The target is a type II toxin-antitoxin system RelE/ParE family toxin from Prosthecobacter sp.

Target sequence: MPLQAIRSHQSILDLEEIWSYIAQDSELHADRWIIKLNEHMLHLAAHNGLGRPRPELAAGLRSSPLKDYIVFYRSLGETGIEVIRVLHSSRDIRPEFFGG

Starting antibody Fv, numbered sequentially along each chain: VH: EVKLEESGGGLVQAGGSMKLSCVASGFFFGYISMNWVRQSPEKGLEWVAEIQDPYNNSATHYAESVKGRFSISRDDSRSTVYLQMNNLRAEDTGIYYCTRAFSVTLPTMGYWGQGTSVTVSS VL: DIVLTQSPASLAVSPGQRATISCRPSESVREGTRNYLNWFQQKPGQPPKLLIYAASTLASGVPARFTGSGSGTDFSLNIHPMEEDDIAMYFCQQDADLPFTFGGGTKLEIK

Predicted complex (target, then binder):
Amino acid sequence: MPLQAIRSHQSILDLEEIWSYIAQDSELHADRWIIKLNEHMLHLAAHNGLGRPRPELAAGLRSSPLKDYIVFYRSLGETGIEVIRVLHSSRDIRPEFFGG
Amino acid sequence: EVKLEESGGGLVQAGGSMKLSCVASGFFFGYISMNWVRQSPEKGLEWVAEIQDPYNNSATHYAESVKGRFSISRDDSRSTVYLQMNNLRAEDTGIYYCTRAFSVTLPTMGYWGQGTSVTVSS
Amino acid sequence: DIVLTQSPASLAVSPGQRATISCRPSESVREGTRNYLNWFQQKPGQPPKLLIYAASTLASGVPARFTGSGSGTDFSLNIHPMEEDDIAMYFCQQDADLPFTFGGGTKLEIK
């Protein structure tokens, strides 16, 4: 089975927001950062148990940081993930972010 | 700065073949979706083909009017996207633009080359 | 295929005044909070240039006198104040569904 890091619609919007924020200073740097986040997501898809369980936020949810950002995801069987949100670590992260 | 330079256009007889090239620079080429779009006075702007980045399945997609005749490909070592056009028809006449996605995450066709002219004679 | 109907086909506007161009997709191009509708400017002899993406977000380097609005099946591009540099063809484009499609264009001229 091919490895999958499926992105929810909201996580796609999260990545666009991250890009837009960084791109105010440098579009090339913004692209480099999104590439790093995408590589991290593929790594998690291959090793989907690496992230910390977050049952206090939502059932089945795990999180894994990359510097100032946190990837929130659920496992898809033995390998593969669905990325639910990608949020800046400074945010007050609440269960409402994961209700959709 | 982002640069896209198309080449390979010209005059070709109907039924013939032609390969367009687009040399890219100034960005992370292997991570960005690329497209071909053509323009003619009769049909206006018409999307032709897409080759996606790996985080969107590295898939290729084609307009129905060119499916089976055209093939999009990329060579990351040369930072080049290609459009192989076979069994050309008069309707394929136009200016062909190479485009790249606005960013790694925004697939909108944000950067365009100057275009290369293709004329298919009967 | 999602057909994009632009109106008017041609528009003449005095410098300093407001130009408004309409784009109406045959089906909704909205998913969630995002509208997959973009606006392009094309001057003679040049390729199209991205002005606005996601209906209302200004591309970098584009002057603030360009604004986009609308949702679903009804979108507008507004230029205020109109300047001579804005003489061009304007196209809307959708990237909600394959095949990606363009509007027929609106020619904007100085009155």
């Amino acid at each position: 089975m091919p490895l999958q890091a499926i992105r929810s619609h909201q996580s796609i919007l999260d990545l666009e927001e991250i890009w837009s924020y960084i791109a105010q200073d440098s579009e090339l740097h913004a692209d480099r950062w999104i590439i790093k986040l995408n590589e991290h997501m593929l790594h998690l898809a291959a090793h989907n148990g690496l992230g910390r369980p977050r049952p206090e936020l939502a059932a089945g949810l795990r999180s894994s940081p990359l510097k100032d950002y946190i990837v929130f995801y659920r496992s898809l069987g033995e390998t593969g993930i669905e990325v639910i949100r990608v949020l800046h670590s400074s945010r007050d992260i609440r269960p409402e972010f994961f209700g959709g | 700065e982002v640069k896209l330079e198309e080449s390979g256009g010209g005059l070709v007889q109907a039924g013939g073949s032609m390969k367009l090239s687009c040399v890219a620079s100034g960005f992370f080429f292997g991570y960005i979706s690329m497209n071909w779009v053509r323009q003619s006075p009769e049909k206006g702007l018409e999307w032709v083909a897409e080759i996606q980045d790996p985080y969107n399945n590295s898939a290729t997609h084609y307009a129905e009017s060119v499916k089976g005749r055209f093939s999009i490909s990329r060579d990351d070592s040369r930072s080049t996207v290609y459009l192989q056009m076979n069994n050309l028809r008069a309707e394929d006449t136009g200016i062909y633009y190479c485009t790249r996605a606005f960013s790694v995450t925004l697939p909108t066709m944000g950067y365009w080359g100057q275009g290369t002219s293709v004329t298919v004679s009967s | 295929d999602i057909v994009l109907t632009q109106s008017p086909a041609s528009l003449a506007v005095s410098p300093g005044q407001r130009a408004t161009i309409s784009c109406r997709p045959s089906e909704s191009v909205r998913e969630g909070t995002r509208n997959y509708l973009n606006w392009f400017q094309q001057k003679p002899g040049q390729p199209p240039k991205l002005l606005i993406y996601a209906a209302s977000t200004l591309a970098s380097g584009v002057p603030a006198r360009f604004t986009g609005s609308g949702s679903g099946t009804d979108f507008s591009l507004n230029i205020h104040p109109m300047e001579e540099d804005d003489i061009a063809m304007y196209f809307c484009q959708q990237d909600a569904d394959l095949p990606f499609t363009f509007g027929g264009g609106t020619k904007l001229e100085i009155k």

All structures and binding outcomes here are computational predictions, and none has been measured.

The first mutant was VL R34F, in CDR-L1. The arginine had packed against target L13 and formed a salt bridge with target E16. The mutant was expected to be a much weaker binder than the starting design, which remained the reference. No reliable binding pose emerged. Phenylalanine can cover a leucine but cannot pair with a carboxylate, so losing the charge was a likely cause.

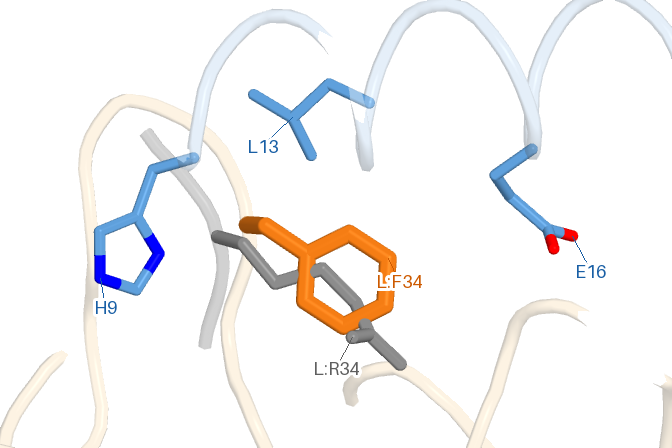
VL R34F near target H9, L13 and E16, with the old side chain in gray, the new one in orange and target residues in blue. Throughout, dashed lines are the polar contacts of just the one model drawn; the description keeps to bonds found in a majority of the models.

Next came VH F28P+L106P. F28, in CDR-H1, had lain against L28, D31, R32 and I35 on a target helix, while L106, in CDR-H3, had touched target E16 and W19. A far weaker binder was predicted, and the pair was dropped. The complex could not be modelled with confidence. Proline offers less packing surface and restricts the backbone, so either substitution could have disturbed its loop.

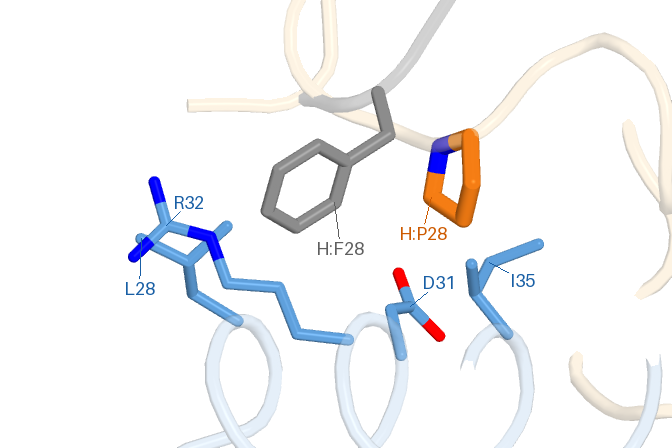
VH F28P with target L28, D31, R32 and I35.

VH L106I changed only the leucine that sat against target E16 and W19. This mutant was expected to bind much more strongly and became the reference. Isoleucine kept the same partners, and VL R34 now packed against E16 in addition to its salt bridge. Those contacts hardly explained so large a gain, though branching nearer the backbone may have steadied CDR-H3 or improved its fit against the tryptophan.

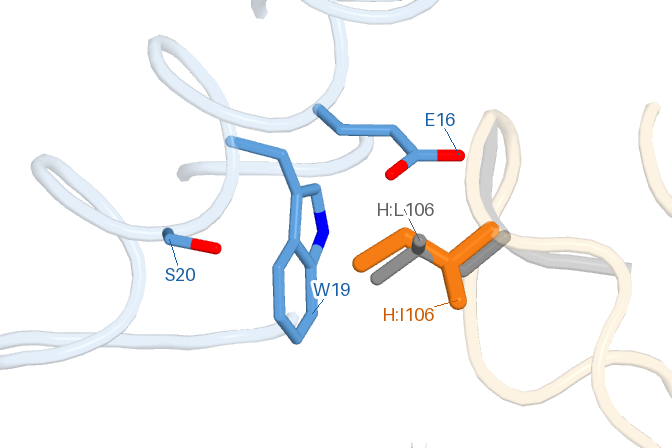
VH L106I with target E16, W19 and S20.

VH Y55R+N57L altered CDR-H2. In the reference, Y55 hydrogen-bonded to target E39 and packed on L42, whereas N57 only grazed target P2. The expected result was a weaker binder, so neither mutation was kept. R55 merely brushed target N38 and L57 found no lasting partner, although VL Y53 gained a hydrogen bond to target S20. Losing the tyrosine's packing and hydrogen bond was a plausible cause, but N57L could have contributed.

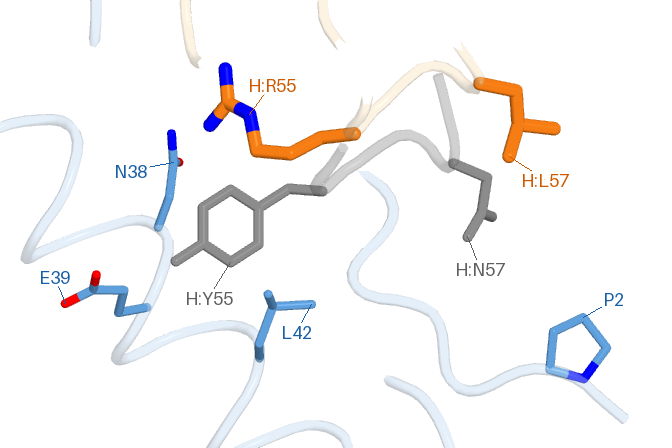
VH Y55R+N57L with target P2, N38, E39 and L42.

The next mutant combined VH P107H+VL R34V. The CDR-H3 proline had made only glancing contact with target E16, while the arginine supplied the salt bridge to E16 and packed on it and L13. This combination was expected to be a much weaker binder and was discarded. H107 made no steady contact, V34 just reached target H9, and VL E31 stopped packing on H9. Together with R34F, this suggested that the salt bridge mattered, although the histidine's share was unknown.

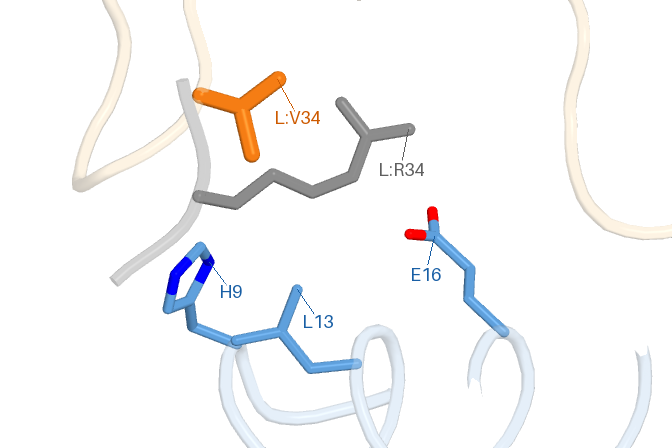
VL R34V with target H9, L13 and E16.

VH T105I replaced a CDR-H3 threonine nestled among target L15, E16, W19 and I34. The prediction was for a stronger binder, and it took over as the reference. Isoleucine touched the same residues, while VH Y55 gained packing on target R7 and a hydrogen bond to the backbone of target A5. The site around position 105 was largely nonpolar, so exchanging a hydroxyl for more hydrocarbon probably filled it better while preserving the branched shape.

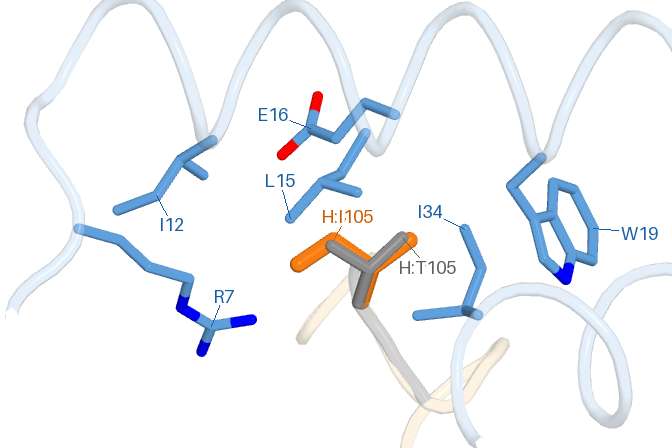
VH T105I with target R7, I12, L15, E16, W19 and I34.

VH I105K+VL E31N changed that same isoleucine along with a CDR-L1 glutamate, which had packed on target H9 and made a backbone hydrogen bond with it. Predicted binding was far weaker, and the reference stood. The mutant had no dependable pose. Burying a charged lysine among target L15, W19 and I34 seemed the likelier problem, even with E16 nearby, but the mutations were not tested separately.

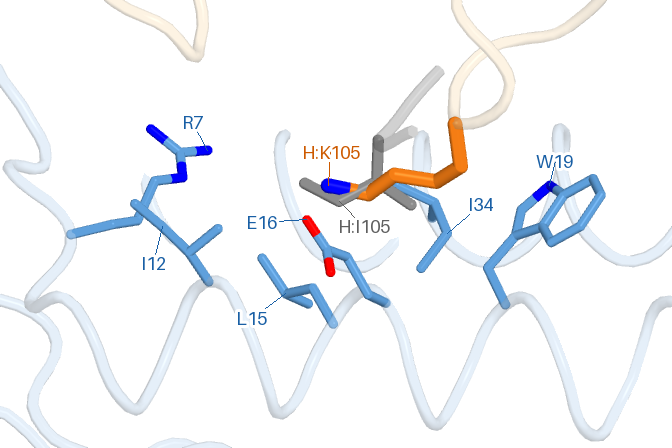
VH I105K with target R7, I12, L15, E16, W19 and I34.

VL E31R reversed the charge of the residue beside target H9. It was expected to bind about as well as the reference and was not adopted. The backbone hydrogen bond survived, but the packing on H9 disappeared, as did that of VL R34 on target E16. The glutamate's negative charge was apparently unnecessary here.

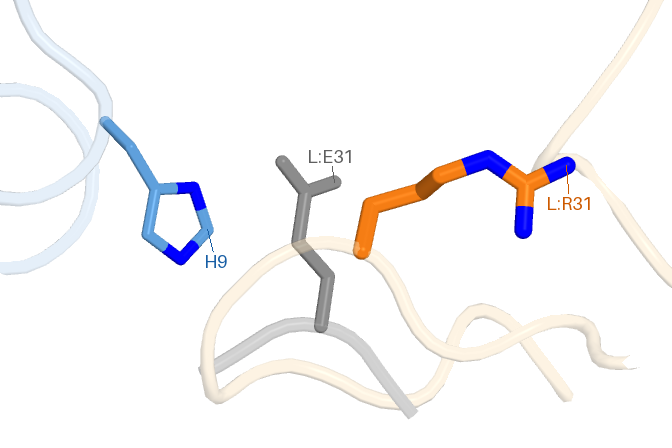
VL E31R with target H9.

VH F28L shrank the CDR-H1 residue that covered target L28, D31, R32 and I35. Expected binding was essentially unchanged, so phenylalanine stayed. Leucine reached only target L28, suggesting that the ring's broader coverage contributed less than it appeared to.

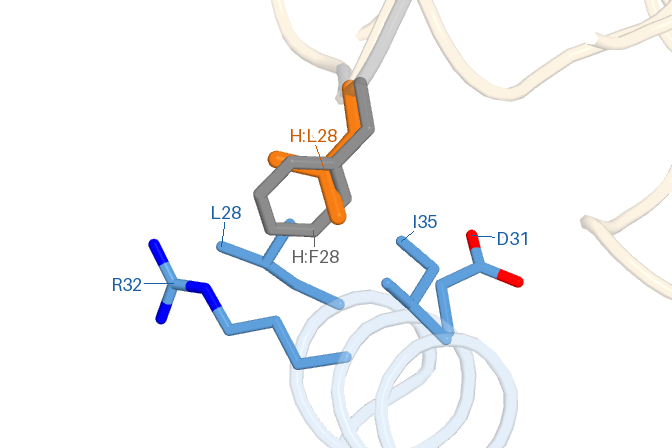
VH F28L with target L28, D31, R32 and I35.

VH F28Y added a hydroxyl to the ring on that same helical patch. The mutant was predicted to be neither a stronger nor a weaker binder, and it was set aside. Tyrosine retained all the phenylalanine's partners without gaining a hydrogen bond, so the hydroxyl seemed to be tolerated but unused.

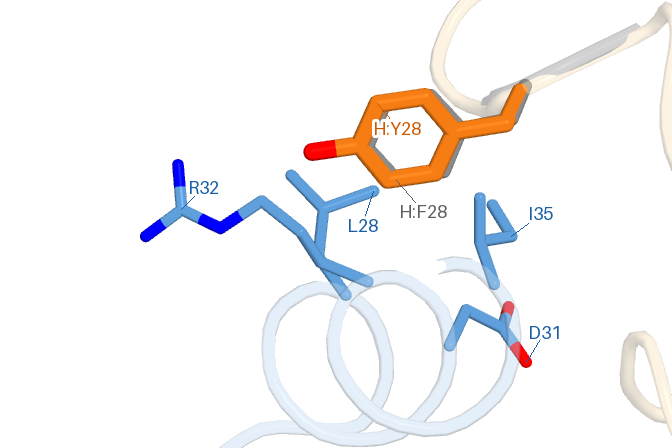
VH F28Y with target L28, D31, R32 and I35.

VH F102L+I105V trimmed two CDR-H3 side chains. F102 had rested on target W19, and I105 on L15, E16, W19 and I34. A comparable binder was expected, leaving the reference in place. L102 still touched W19, while V105 no longer reached I34. VL Y53 gained a hydrogen bond to target S20, but VL E31 and VL S60 lost theirs with target H9 and E27, respectively. Smaller nonpolar residues were apparently adequate, though opposing effects could have cancelled.

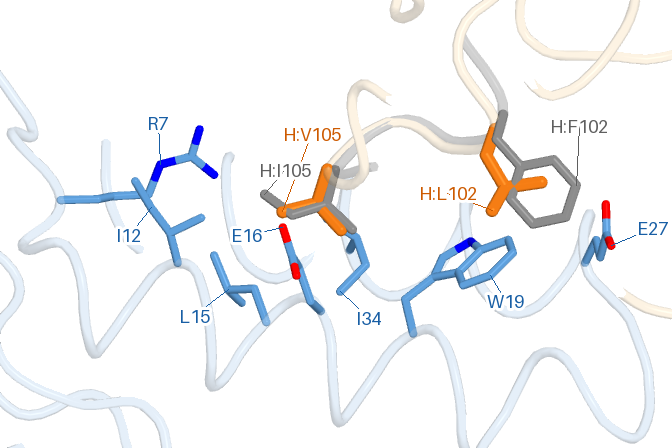
VH F102L+I105V with target R7, I12, L15, E16, W19, E27 and I34.

VH R100Y+Y111N changed both ends of CDR-H3. R100 had been in marginal contact with target D31, and Y111 had hydrogen-bonded to target E27. The mutant was expected to be a much weaker binder and was not carried forward. Neither new residue held a steady contact, and VH Y55 lost its interactions with target A5 and R7. Removing a positive charge near acidic residues, or altering the base that supports the loop, could each have been responsible.

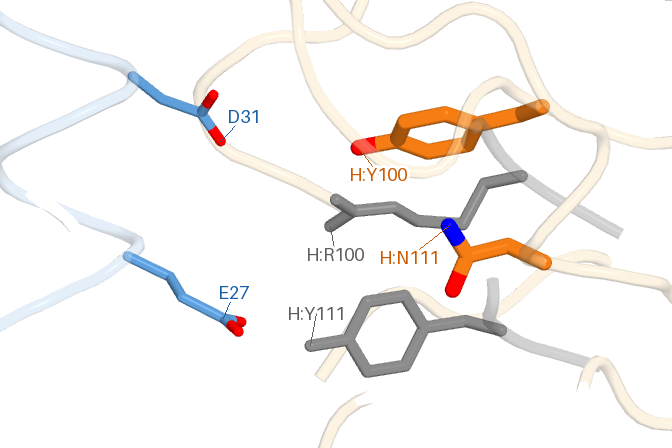
VH R100Y+Y111N with target E27 and D31.

VH F102Y put a hydroxyl on the CDR-H3 ring that lay against target W19. Predicted strength stayed about level, and F102 was retained. Tyrosine packed on W19 too. Considering the earlier leucine, this position seemed to accept a range of side chains with a broad nonpolar surface.

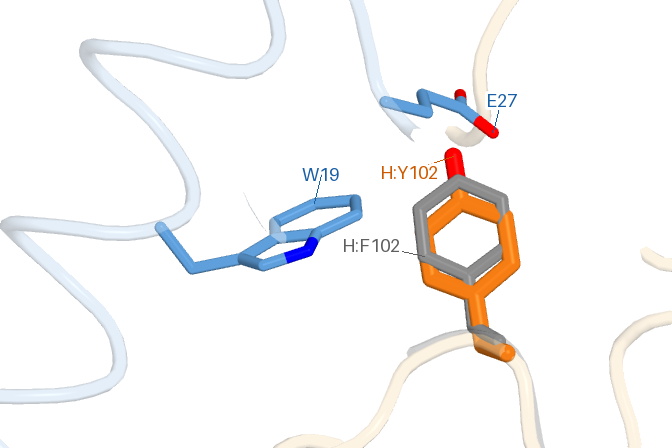
VH F102Y with target W19 and E27.

VH P107R+VL E31R replaced the proline that skimmed target E16 and the glutamate that contacted target H9. The pair was expected to be a stronger binder and became the reference. Yet R107 had no persistent partner, and R31 only brushed H9. VH Y55 also lost its contacts with target A5 and R7, and VH Y111 its hydrogen bond to target E27, so the contacts did not explain the gain. Since E31R alone had been neutral, P107R probably helped, by itself or in combination. Longer-range attraction to acidic residues such as E16 was one possibility, and a change in loop flexibility another.

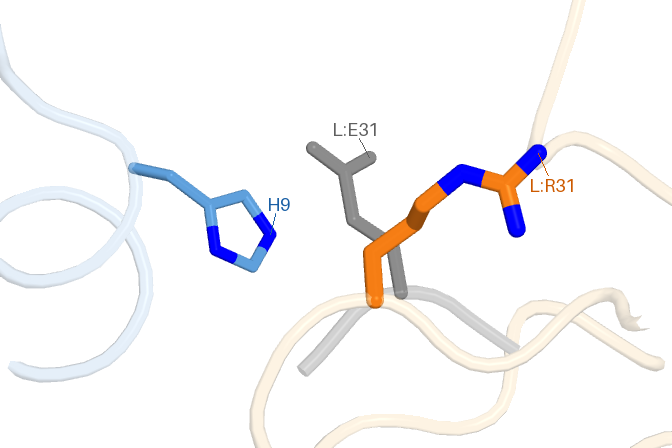
VL E31R with target H9.

VH S103F enlarged a small CDR-H3 residue tucked against target W19. A much weaker binder was expected, and serine was kept. The pose shifted, with F103 lying on target I35 instead. VH V104 lost its packing and backbone hydrogen bond with target D31, and VH Y55 came away from target N38. There was probably too little room for the ring in the original arrangement.

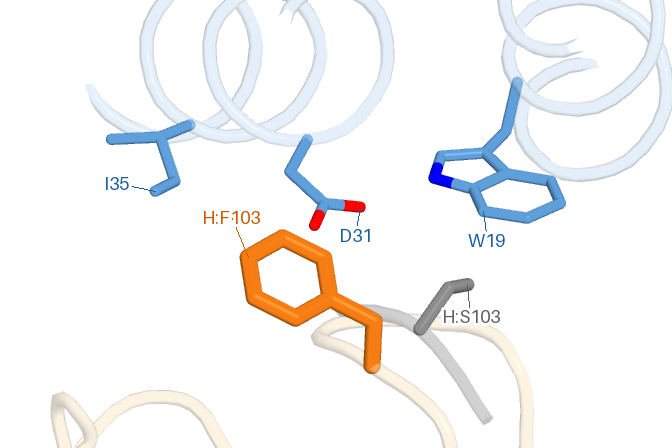
VH S103F with target W19, D31 and I35.

The best design overall carried VH T105I+L106I+P107R and VL E31R. It had a confidently modelled interface and was expected to be a much stronger binder than the starting Fv.

Final sequence: VH: EVKLEESGGGLVQAGGSMKLSCVASGFFFGYISMNWVRQSPEKGLEWVAEIQDPYNNSATHYAESVKGRFSISRDDSRSTVYLQMNNLRAEDTGIYYCTRAFSVIIRTMGYWGQGTSVTVSS VL: DIVLTQSPASLAVSPGQRATISCRPSESVRRGTRNYLNWFQQKPGQPPKLLIYAASTLASGVPARFTGSGSGTDFSLNIHPMEEDDIAMYFCQQDADLPFTFGGGTKLEIK

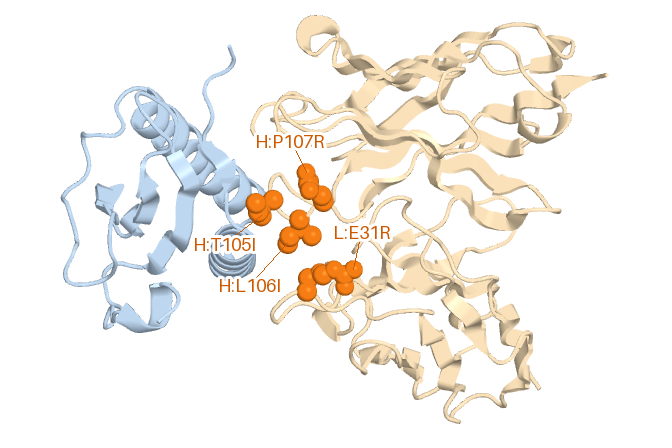
The final complex, with the target in pale blue, the binder in pale orange and side chains that differ from the start as orange spheres.

The predictions favored a snug, largely nonpolar CDR-H3 against the target's helices. Isoleucine suited VH 105, among target L15, W19 and I34, and VH 106, against E16 and W19. Beside them, VH 103 did better as a small serine, with VH V104 packed on target I34 and I35 and hydrogen-bonded through its backbone to D31. Around this core, the predictions favored VL R34 paired with target E16, VH Y55 near target N38, E39 and L42, and arginines at VH 107 and VL 31 together. VH 28 and VH 102 were more forgiving, accepting aromatic residues or leucine.

The clearest things to avoid were a hydrophobic replacement for VL R34 and a bulky ring at VH 103. Lysine at VH 105, prolines at VH 28 and 106, and replacement of VH R100 and Y111 also came with large predicted losses, although each was seen only in a double mutant.